The target is a DUF433 domain-containing protein from Cyanophyceae, with the sequence: MQIQDYFNFLAPDDIRIKGSRIGIESVLYEYIYRAKTPEEIAEQFETITLEDVYATILYYIFNPLGFNQR

The starting binder is an antibody Fv, with the sequence: VH: EVQLEESGGGLVTPGGSLRLSCAASGYTFSSYPMSWVRQTPEKRLEWVAFINSDSGDISYPDTVKGRFTISRDDAKNTLYLQMSSLQSEDTAMYYCTRFDILDRLYWGRGTTLTVSS VL: QAVVTQESALTTSPGETVTLTCRSSTGAITLNQAPNWVQEKPDHLFTGLIGAFGKRNAGVPVRFSGSLIGGKAALTITGAQTEDEAIYFCALRYKLQLVFGGGTKLTVL

The two are predicted to dock like this:
């Protein structure tokens, strides 16, 4: 399983978690601007899992080819 | 290209009030958090206000809390900073800043506020 | 109240690699602080360089890179150029708040 398999790439600026309508920007906002743990974020969003939250964070750490293709 | 243009700076006496404006273009204004940051005469950068995309999160440092109010008008693509009870320590160049989803900063050109008798 | 500390001044030469650091009084910097790097050139020209996860702003030369090293945030300029002479600020995010360091004056001789 590759980390991209966690997401639906609907548009260059619209990346959502599979099985949910939650965009990755919502997860990143909670992580960065509210300093929530991945566990707290997963509890907040009913349709995503802890695994989905970690995948979102790790995608930006390890994958320079995210939704801003270069 | 993201463009941020501040206006409304000037000379104010202590205790006075002033509103700064920031016209934004080149991106979907309503989608991103914004802040005001100032540079003092001593060349220190100080964040002075934060507002998120839906105005649900607003934050100030203690130094300006109760005196400064950040707001946004998404229909006009404009960010505001209402300042009151101004003191000499508020003298600075004020910058409008925008964040993207990776918290990368985009800066305006700045507008100068001088608080002096 | 968090205090963010940077070197006050550094000198390098064209072609050399130089690393600027940023330290938090609250302890080791983690990804939650979303370390930010900003360049100031004369006359009060501010340019964002690096955002969260070490990601460069668009148009920023690849010689600029951001990282976390030993509990500090670091900005590395690989192959410094004379036009890199500037003041560099780091900023750390503490939830909705942003705290700037005092800035590092980089001289390129």

The site centers on a tyrosine-rich helical stretch of the target, from Glu25 to Arg34, and extends to Tyr60, Ile61 and the loop that follows them. Target Tyr33 is surrounded by heavy-chain Pro33, Phe50 and Asp103 and light-chain Arg93 and Leu96. Heavy-chain Asn52 and Asp57 hydrogen-bond to target Tyr29, and the aspartate also forms a salt bridge with target Arg34. Heavy-chain Ile101 and Leu102 and light-chain Phe53 cover a hydrophobic surface that includes target Leu28, Tyr60, Ile61 and Phe67.

Residues are numbered sequentially along each chain, not by an antibody scheme. All structures and binding outcomes here are computer predictions, not measurements.

Consider first heavy-chain phenylalanine 99 to threonine, in CDR-H3. The prediction is that binding stays about the same. The phenylalanine only grazes target Tyr33, whereas the threonine hydrogen-bonds to it. However, heavy-chain Asp103 stops packing against target Ile32 and Tyr33, so gain and loss may cancel. The starting design is retained.

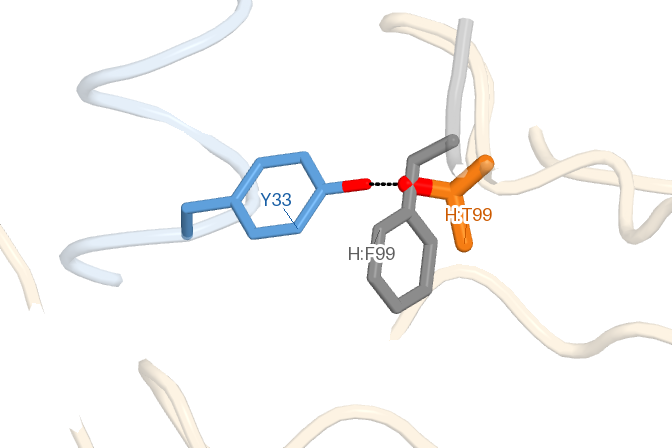
Heavy-chain phenylalanine 99 to threonine beside target Tyr33, with the old side chain gray, the new one orange and target residues blue. Throughout, dashed lines are the polar contacts of just the one model drawn; the discussion ignores those that don't recur across predictions.

According to the structural model, light-chain lysine 95 to isoleucine greatly decreases binding. The lysine, in CDR-L3, rests against target Ala35, but the mutant cannot be placed reliably on the target. A branched, nonpolar side chain may be a poor substitute for a flexible, charged one beside this target loop. The lysine stays.

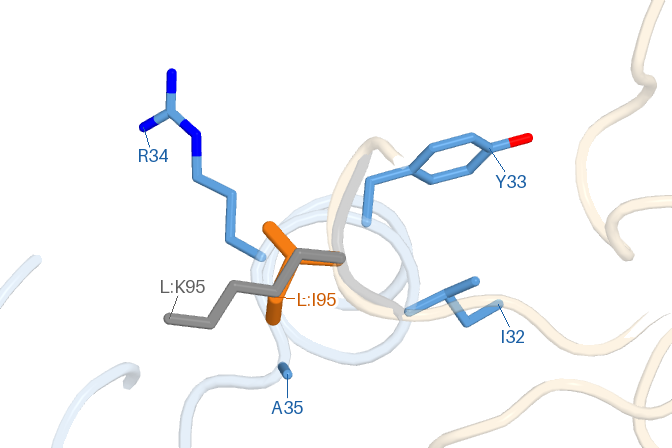
Light-chain lysine 95 to isoleucine, laid onto the earlier pose near target Ile32, Tyr33, Arg34 and Ala35.

Carrying heavy-chain proline 33 to histidine, light-chain leucine 31 to isoleucine and light-chain glycine 54 to asparagine, the binder is predicted to hold the target more strongly than the best design so far does. In CDR-H1, the histidine keeps the proline's contact with target Tyr33 and adds Tyr29, a plausible setting for an aromatic ring. In CDR-L1, the isoleucine keeps target Tyr31 and reaches the nonpolar Ile61. In CDR-L2, where the glycine has no lasting contact, the asparagine hydrogen-bonds to the backbone of target Ile61 and lies against Pro64.

The neighbors adjust too. Heavy-chain Leu102 meets target Phe67, and light-chain Ala52 and Lys55 meet target Tyr60 and Asn63, respectively. In exchange, heavy-chain Asp103 leaves target Ile32, light-chain Phe53 leaves target Leu28, and light-chain Asn32 loses its bond to the backbone of target Tyr31. Broader coverage probably explains the gain, though no single change can take the credit. All three are carried forward.

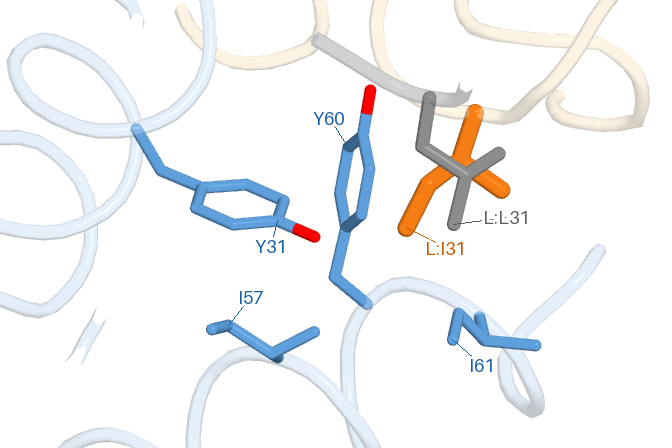
Light-chain leucine 31 to isoleucine, with target Tyr31, Ile57, Tyr60 and Ile61.

If heavy-chain histidine 33 to methionine, light-chain asparagine 32 to phenylalanine and light-chain asparagine 54 to isoleucine are engineered into this design, it is expected to become a far looser partner. The changes remove a ring that lies against target Tyr29 and Tyr33, and two amides that hydrogen-bond to target Tyr31 and the Ile61 backbone. Nonpolar side chains cannot replace such bonds, but without a dependable model of the complex the cause is uncertain. None is kept.

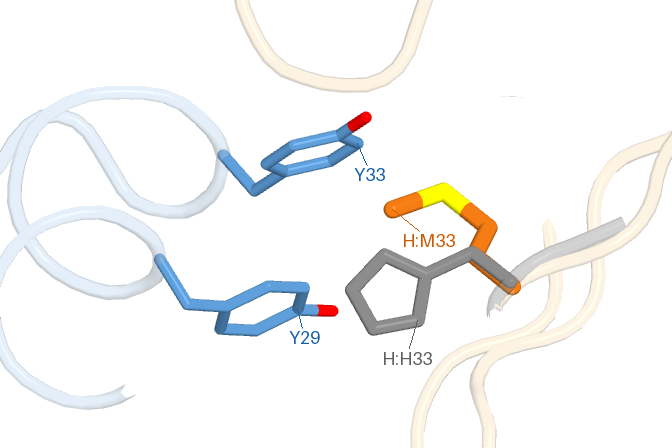
Heavy-chain histidine 33 to methionine, laid onto the earlier pose near target Tyr29 and Tyr33.

After heavy-chain aspartate 57 to asparagine, heavy-chain leucine 102 to tyrosine and light-chain phenylalanine 53 to histidine, the predicted affinity is much lower. No convincing bound arrangement emerges, so only the old contacts offer clues. The first change removes the charge that pairs with target Arg34. The second adds bulk against target Tyr60, Gly66 and Phe67, and the third puts a more polar ring beside target Ile61. Any could be responsible, and the mutant is discarded.

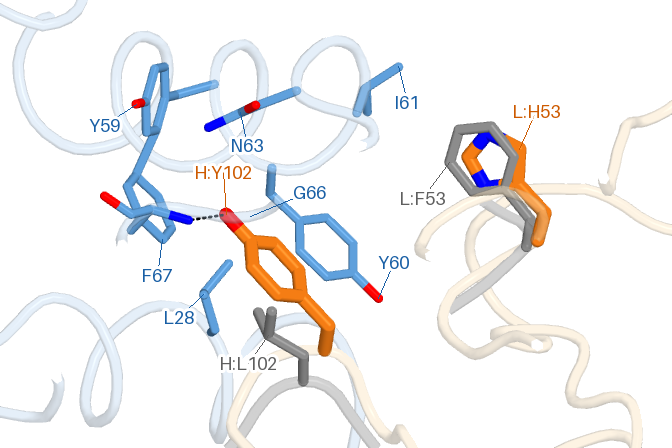
Heavy-chain leucine 102 to tyrosine and light-chain phenylalanine 53 to histidine, with target residues including Leu28, Tyr60, Ile61 and Phe67.

Now take light-chain leucine 98 to tryptophan, in CDR-L3. The prediction is reduced binding. Unlike the leucine, the tryptophan settles against target Tyr33, but heavy-chain Ile101 loses its contact with target Phe67. Fitting a large ring into a crowded region may disturb packing elsewhere. The leucine remains.

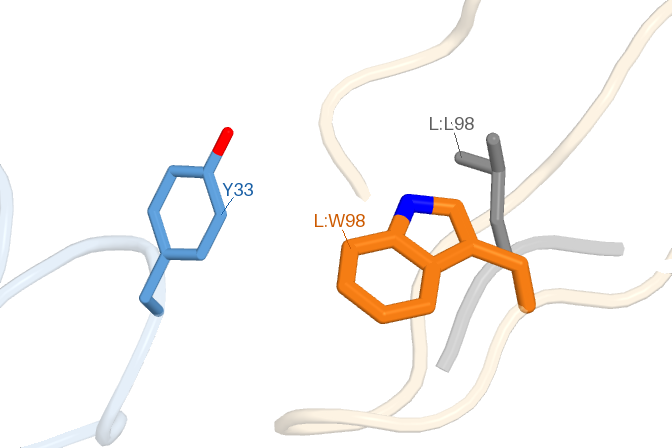
Light-chain leucine 98 to tryptophan, with target Tyr33.

According to the model, heavy-chain leucine 105 to methionine leaves binding essentially unaffected. Although the position belongs to CDR-H3, neither side chain makes a persistent contact with the target, which probably explains the indifference. The change is not adopted.

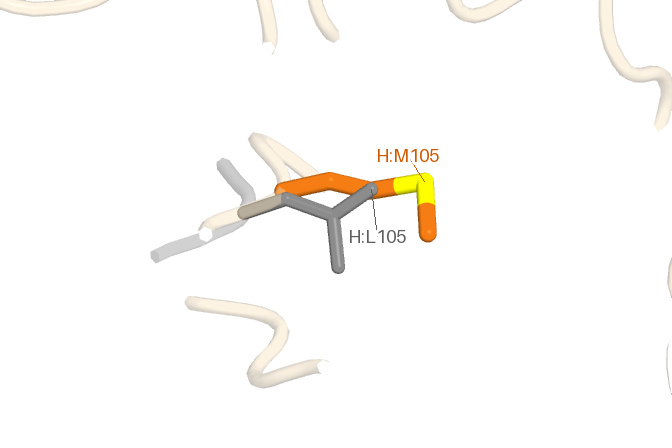
Heavy-chain leucine 105 to methionine, with no target residue near enough to be drawn.

With heavy-chain tyrosine 27 to proline, the binder forms a computed interaction that roughly matches that of the best design so far. The tyrosine, in CDR-H1, merely brushes target Arg70, and the proline has no regular partner. So marginal a contact appears to be worth little. The tyrosine is left in place.

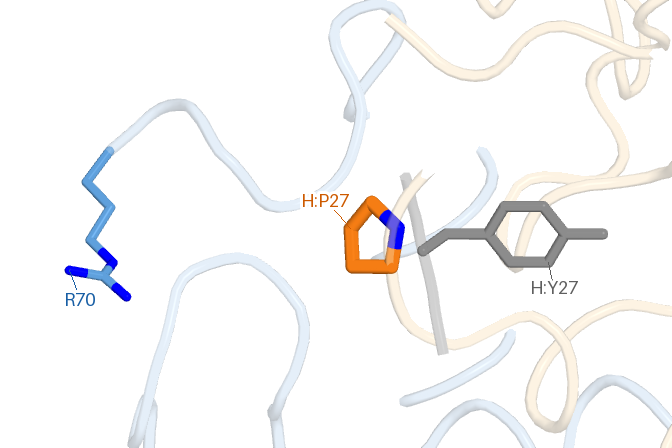
Heavy-chain tyrosine 27 to proline, with target Arg70.

If heavy-chain histidine 33 to leucine, heavy-chain arginine 104 to phenylalanine and light-chain asparagine 32 to tyrosine are introduced together, the target is predicted to find the binder a much looser partner. The original residues supply, in order, packing against target Tyr29 and Tyr33, a hydrogen bond to the Phe67 backbone and another to Tyr31. The mutant has no well-defined position on the target. Like an earlier combination, it removes heavy-chain His33 and makes light-chain position 32 aromatic, casting suspicion on both moves without separating them. It is set aside.

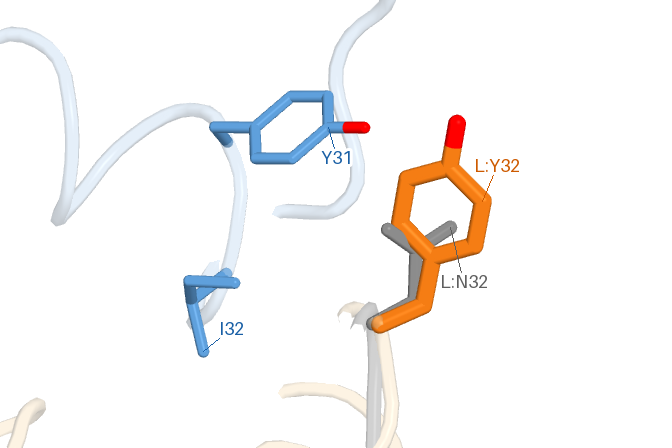
Light-chain asparagine 32 to tyrosine, laid onto the earlier pose near target Tyr31 and Ile32.

After light-chain arginine 56 to leucine, the modelled affinity is about the same. The arginine, in CDR-L2, shares a main-chain hydrogen bond with target Pro64, while the leucine makes no consistent contact. This peripheral bond seems dispensable, but the change offers no advantage and is dropped.

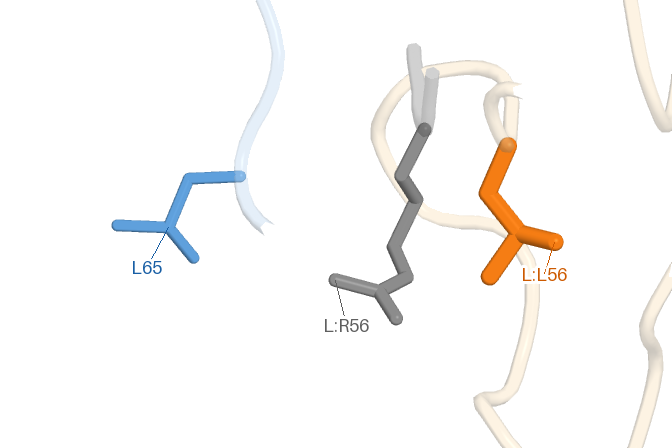
Light-chain arginine 56 to leucine, with target Leu65.

Consider next heavy-chain arginine 104 to lysine, in CDR-H3. The predicted effect on binding is negligible. The lysine gives up the arginine's hydrogen bond to the backbone of target Phe67. Heavy-chain Ile101 shifts from target Phe67 to Leu28, Ile32 and Tyr33, while that tyrosine loses its packing with heavy-chain His33 and its hydrogen bond with heavy-chain Asp103. The trade appears even, and the arginine stays.

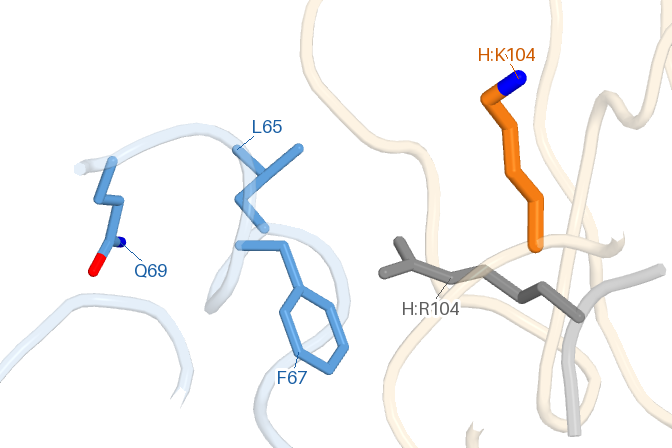
Heavy-chain arginine 104 to lysine, with target Leu65, Phe67 and Gln69.

In the structural model, heavy-chain serine 31 to lysine increases binding. The short serine, in CDR-H1, has no stable hold on the target. The lysine reaches Asp13 in a target loop, forming a salt bridge with its side chain and a hydrogen bond with its backbone. Length and positive charge apparently extend the interface without sacrificing existing contacts. This mutant becomes the best design so far.

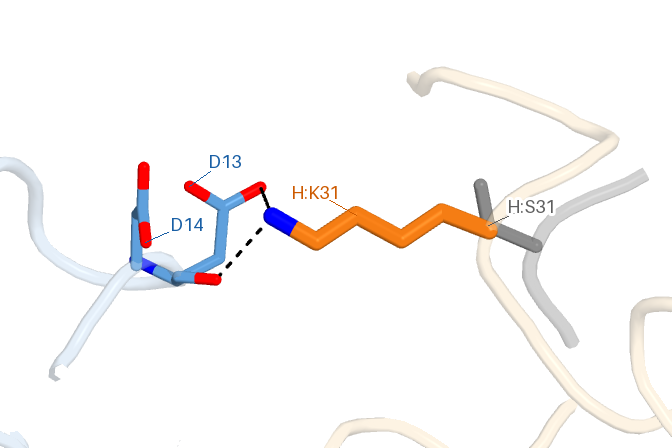
Heavy-chain serine 31 to lysine, with target Asp13 and Asp14.

Carrying the light-chain changes alanine 34 to isoleucine, alanine 52 to phenylalanine and asparagine 54 to arginine, the binder forms a far weaker predicted interaction than the best design so far. Locally, each larger residue gains contact. The isoleucine presses on target Ile32, which the alanine only skims. The phenylalanine adds target Ile61 to Tyr60, and the arginine keeps the bond to the Ile61 backbone while reaching target Phe62.

Elsewhere, however, light-chain Ile31 and Asn32 stop packing against target Tyr31, and heavy-chain Lys31 loses its bond to the backbone of target Asp13. The added bulk may prevent the binder from seating closely. All three changes are rejected.

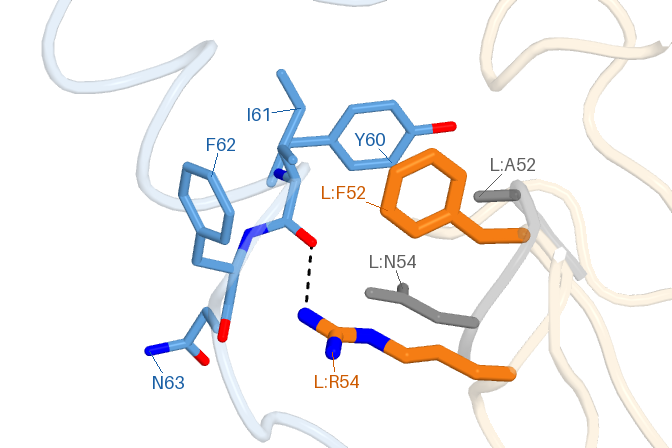
Light-chain asparagine 54 to arginine and alanine 52 to phenylalanine, with target Tyr60, Ile61, Phe62 and Asn63.

If heavy-chain leucine 102 to arginine, heavy-chain arginine 104 to lysine and light-chain arginine 93 to lysine are built in, the binder is expected to be a much looser partner. No trustworthy complex is obtained. The first change puts a charge where leucine lies against target Tyr60 and Phe67, and the third alters a contact with target Tyr33. The second affects a residue that now only grazes target Asn68 and Gln69, and its earlier neutrality makes it the least likely cause. None is carried forward.

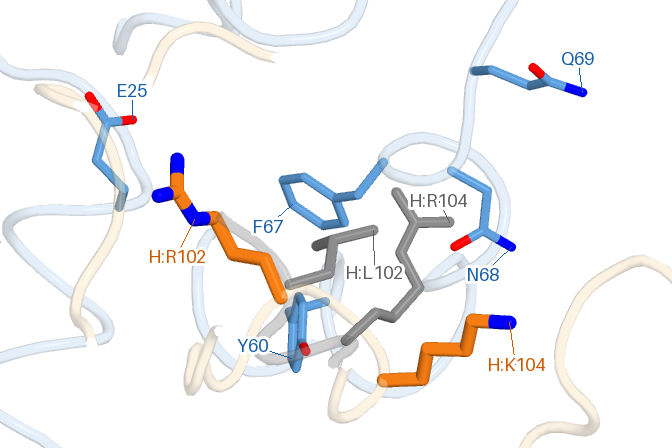
Heavy-chain leucine 102 to arginine and arginine 104 to lysine, with target Glu25, Tyr60, Phe67, Asn68 and Gln69.

After light-chain arginine 93 to proline, in CDR-L3, the computed affinity is far lower. The arginine's contact with target Tyr33 disappears. Light-chain Leu96 trades its packing on that tyrosine for a main-chain hydrogen bond, and heavy-chain Lys31 loses its bond to the backbone of target Asp13. New contacts from light-chain Asn32 to target Ile32 and light-chain Tyr94 to target Ala35 evidently do not compensate. The mutant is discarded.

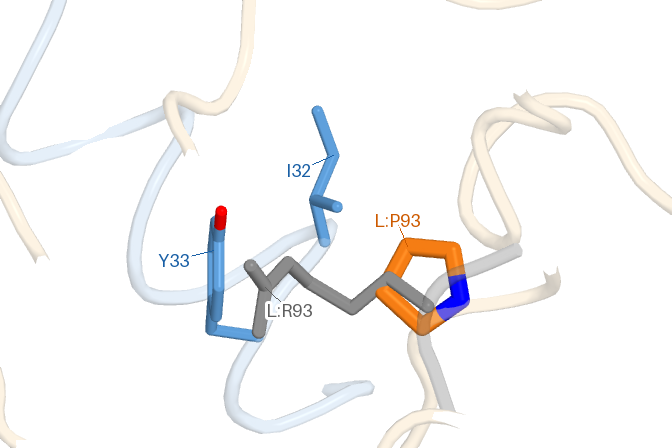
Light-chain arginine 93 to proline, with target Ile32 and Tyr33.

Now take light-chain arginine 93 to lysine on its own. The prediction is sharply reduced binding. Lysine keeps the charge and still lies against target Tyr33, so the contacts do not explain the loss. One inference that fits both lysine and proline is that arginine's flat guanidinium group matters, perhaps through the way it meets the aromatic ring. The arginine is retained.

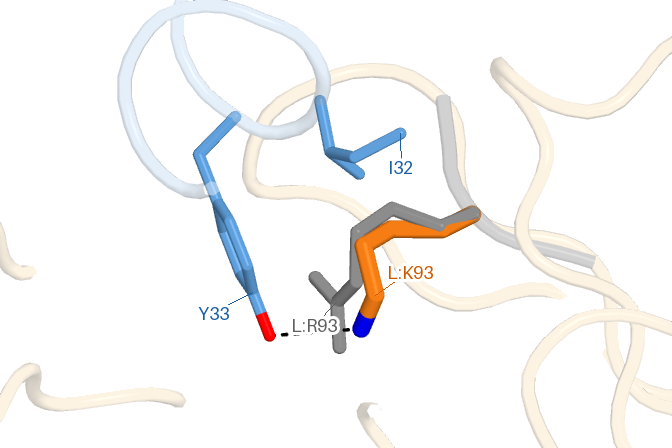
Light-chain arginine 93 to lysine, with target Ile32 and Tyr33.

According to the model, light-chain leucine 96 to tyrosine decreases binding. Either residue at this CDR-L3 position touches target Tyr33. In the mutant, light-chain Lys95 gains contact with target Arg34, but heavy-chain Asp103 no longer packs against target Tyr33. As with tryptophan at light-chain position 98, a larger ring may crowd this region. The leucine stays.

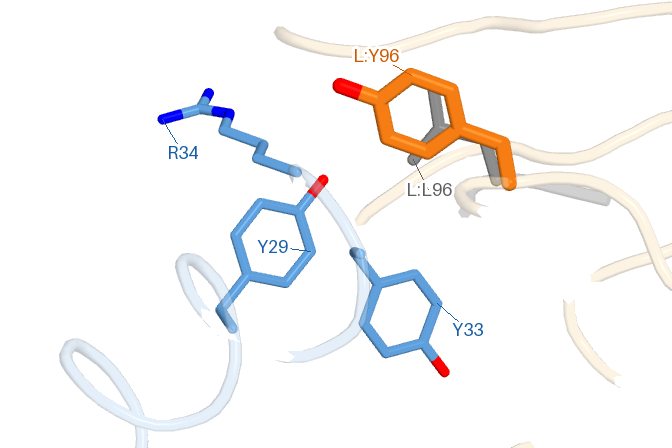
Light-chain leucine 96 to tyrosine, with target Tyr29, Tyr33 and Arg34.

Carrying heavy-chain phenylalanine 99 to threonine, now in a different background, the binder forms a stronger predicted interaction than the best design so far. Both residues make only glancing contact with target Tyr33. Light-chain Asn32 regains its hydrogen bond to the backbone of target Tyr31, while heavy-chain Lys31 loses its bond to the backbone of target Asp13. Packing is also lost between heavy-chain Asp103 and target Tyr33, and between light-chain Ile31 and target Tyr31. These shifts do not readily account for the gain. The change is kept, and its neutrality in the starting design suggests that its value depends on the surrounding sequence.

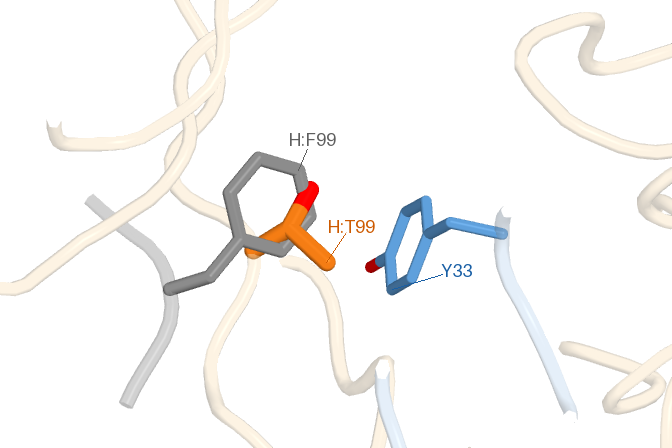
Heavy-chain phenylalanine 99 to threonine, with target Tyr33.

This mutant is the best design overall and is predicted to bind far better than the starting antibody. It carries heavy-chain Lys31, His33 and Thr99 and light-chain Ile31 and Asn54, in the sequence: VH: EVQLEESGGGLVTPGGSLRLSCAASGYTFSKYHMSWVRQTPEKRLEWVAFINSDSGDISYPDTVKGRFTISRDDAKNTLYLQMSSLQSEDTAMYYCTRTDILDRLYWGRGTTLTVSS VL: QAVVTQESALTTSPGETVTLTCRSSTGAITINQAPNWVQEKPDHLFTGLIGAFNKRNAGVPVRFSGSLIGGKAALTITGAQTEDEAIYFCALRYKLQLVFGGGTKLTVL

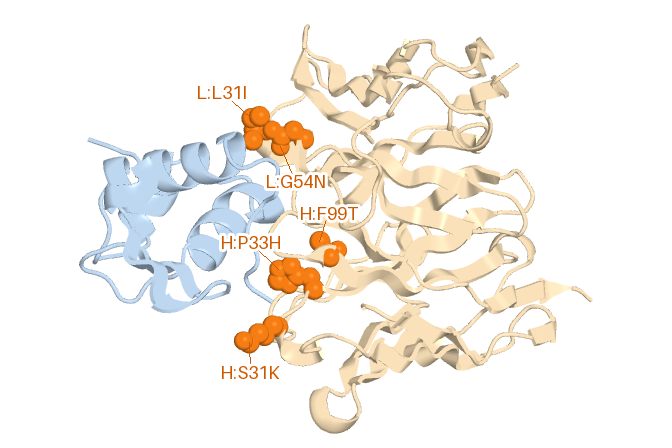
The whole final complex, with the target pale blue, the binder pale orange and the side chains that differ from the start as orange spheres.

The predictions favor a binder that encloses target Tyr33 without crowding it, using rings at heavy-chain His33 and Phe50, a hydrogen bond from heavy-chain Asp103, and packing from light-chain Arg93 and Leu96. Beside this core, they favor polar partners: heavy-chain Asn52 and Asp57 for target Tyr29, and light-chain Asn32 for target Tyr31. Opposite charges pair heavy-chain Asp57 with target Arg34 and heavy-chain Lys31 with target Asp13.

On the target surface formed by Leu28, Tyr60, Ile61 and Phe67, the favored design places nonpolar side chains, namely heavy-chain Ile101 and Leu102 and light-chain Ile31, Ala52 and Phe53. Light-chain Asn54 and Lys55 hydrogen-bond to the adjoining target backbone. In this setting, the smaller threonine is preferred to phenylalanine at heavy-chain position 99.

The predictions argue most directly against replacing light-chain Arg93, even with lysine, against isoleucine in place of light-chain Lys95, and against large aromatic residues at light-chain positions 96 and 98. Combinations that exchange hydrogen-bonding residues for hydrophobic ones, enlarge the small light-chain alanines or bring polar groups onto the hydrophobic surface are also disfavored, although the share of each change remains unresolved.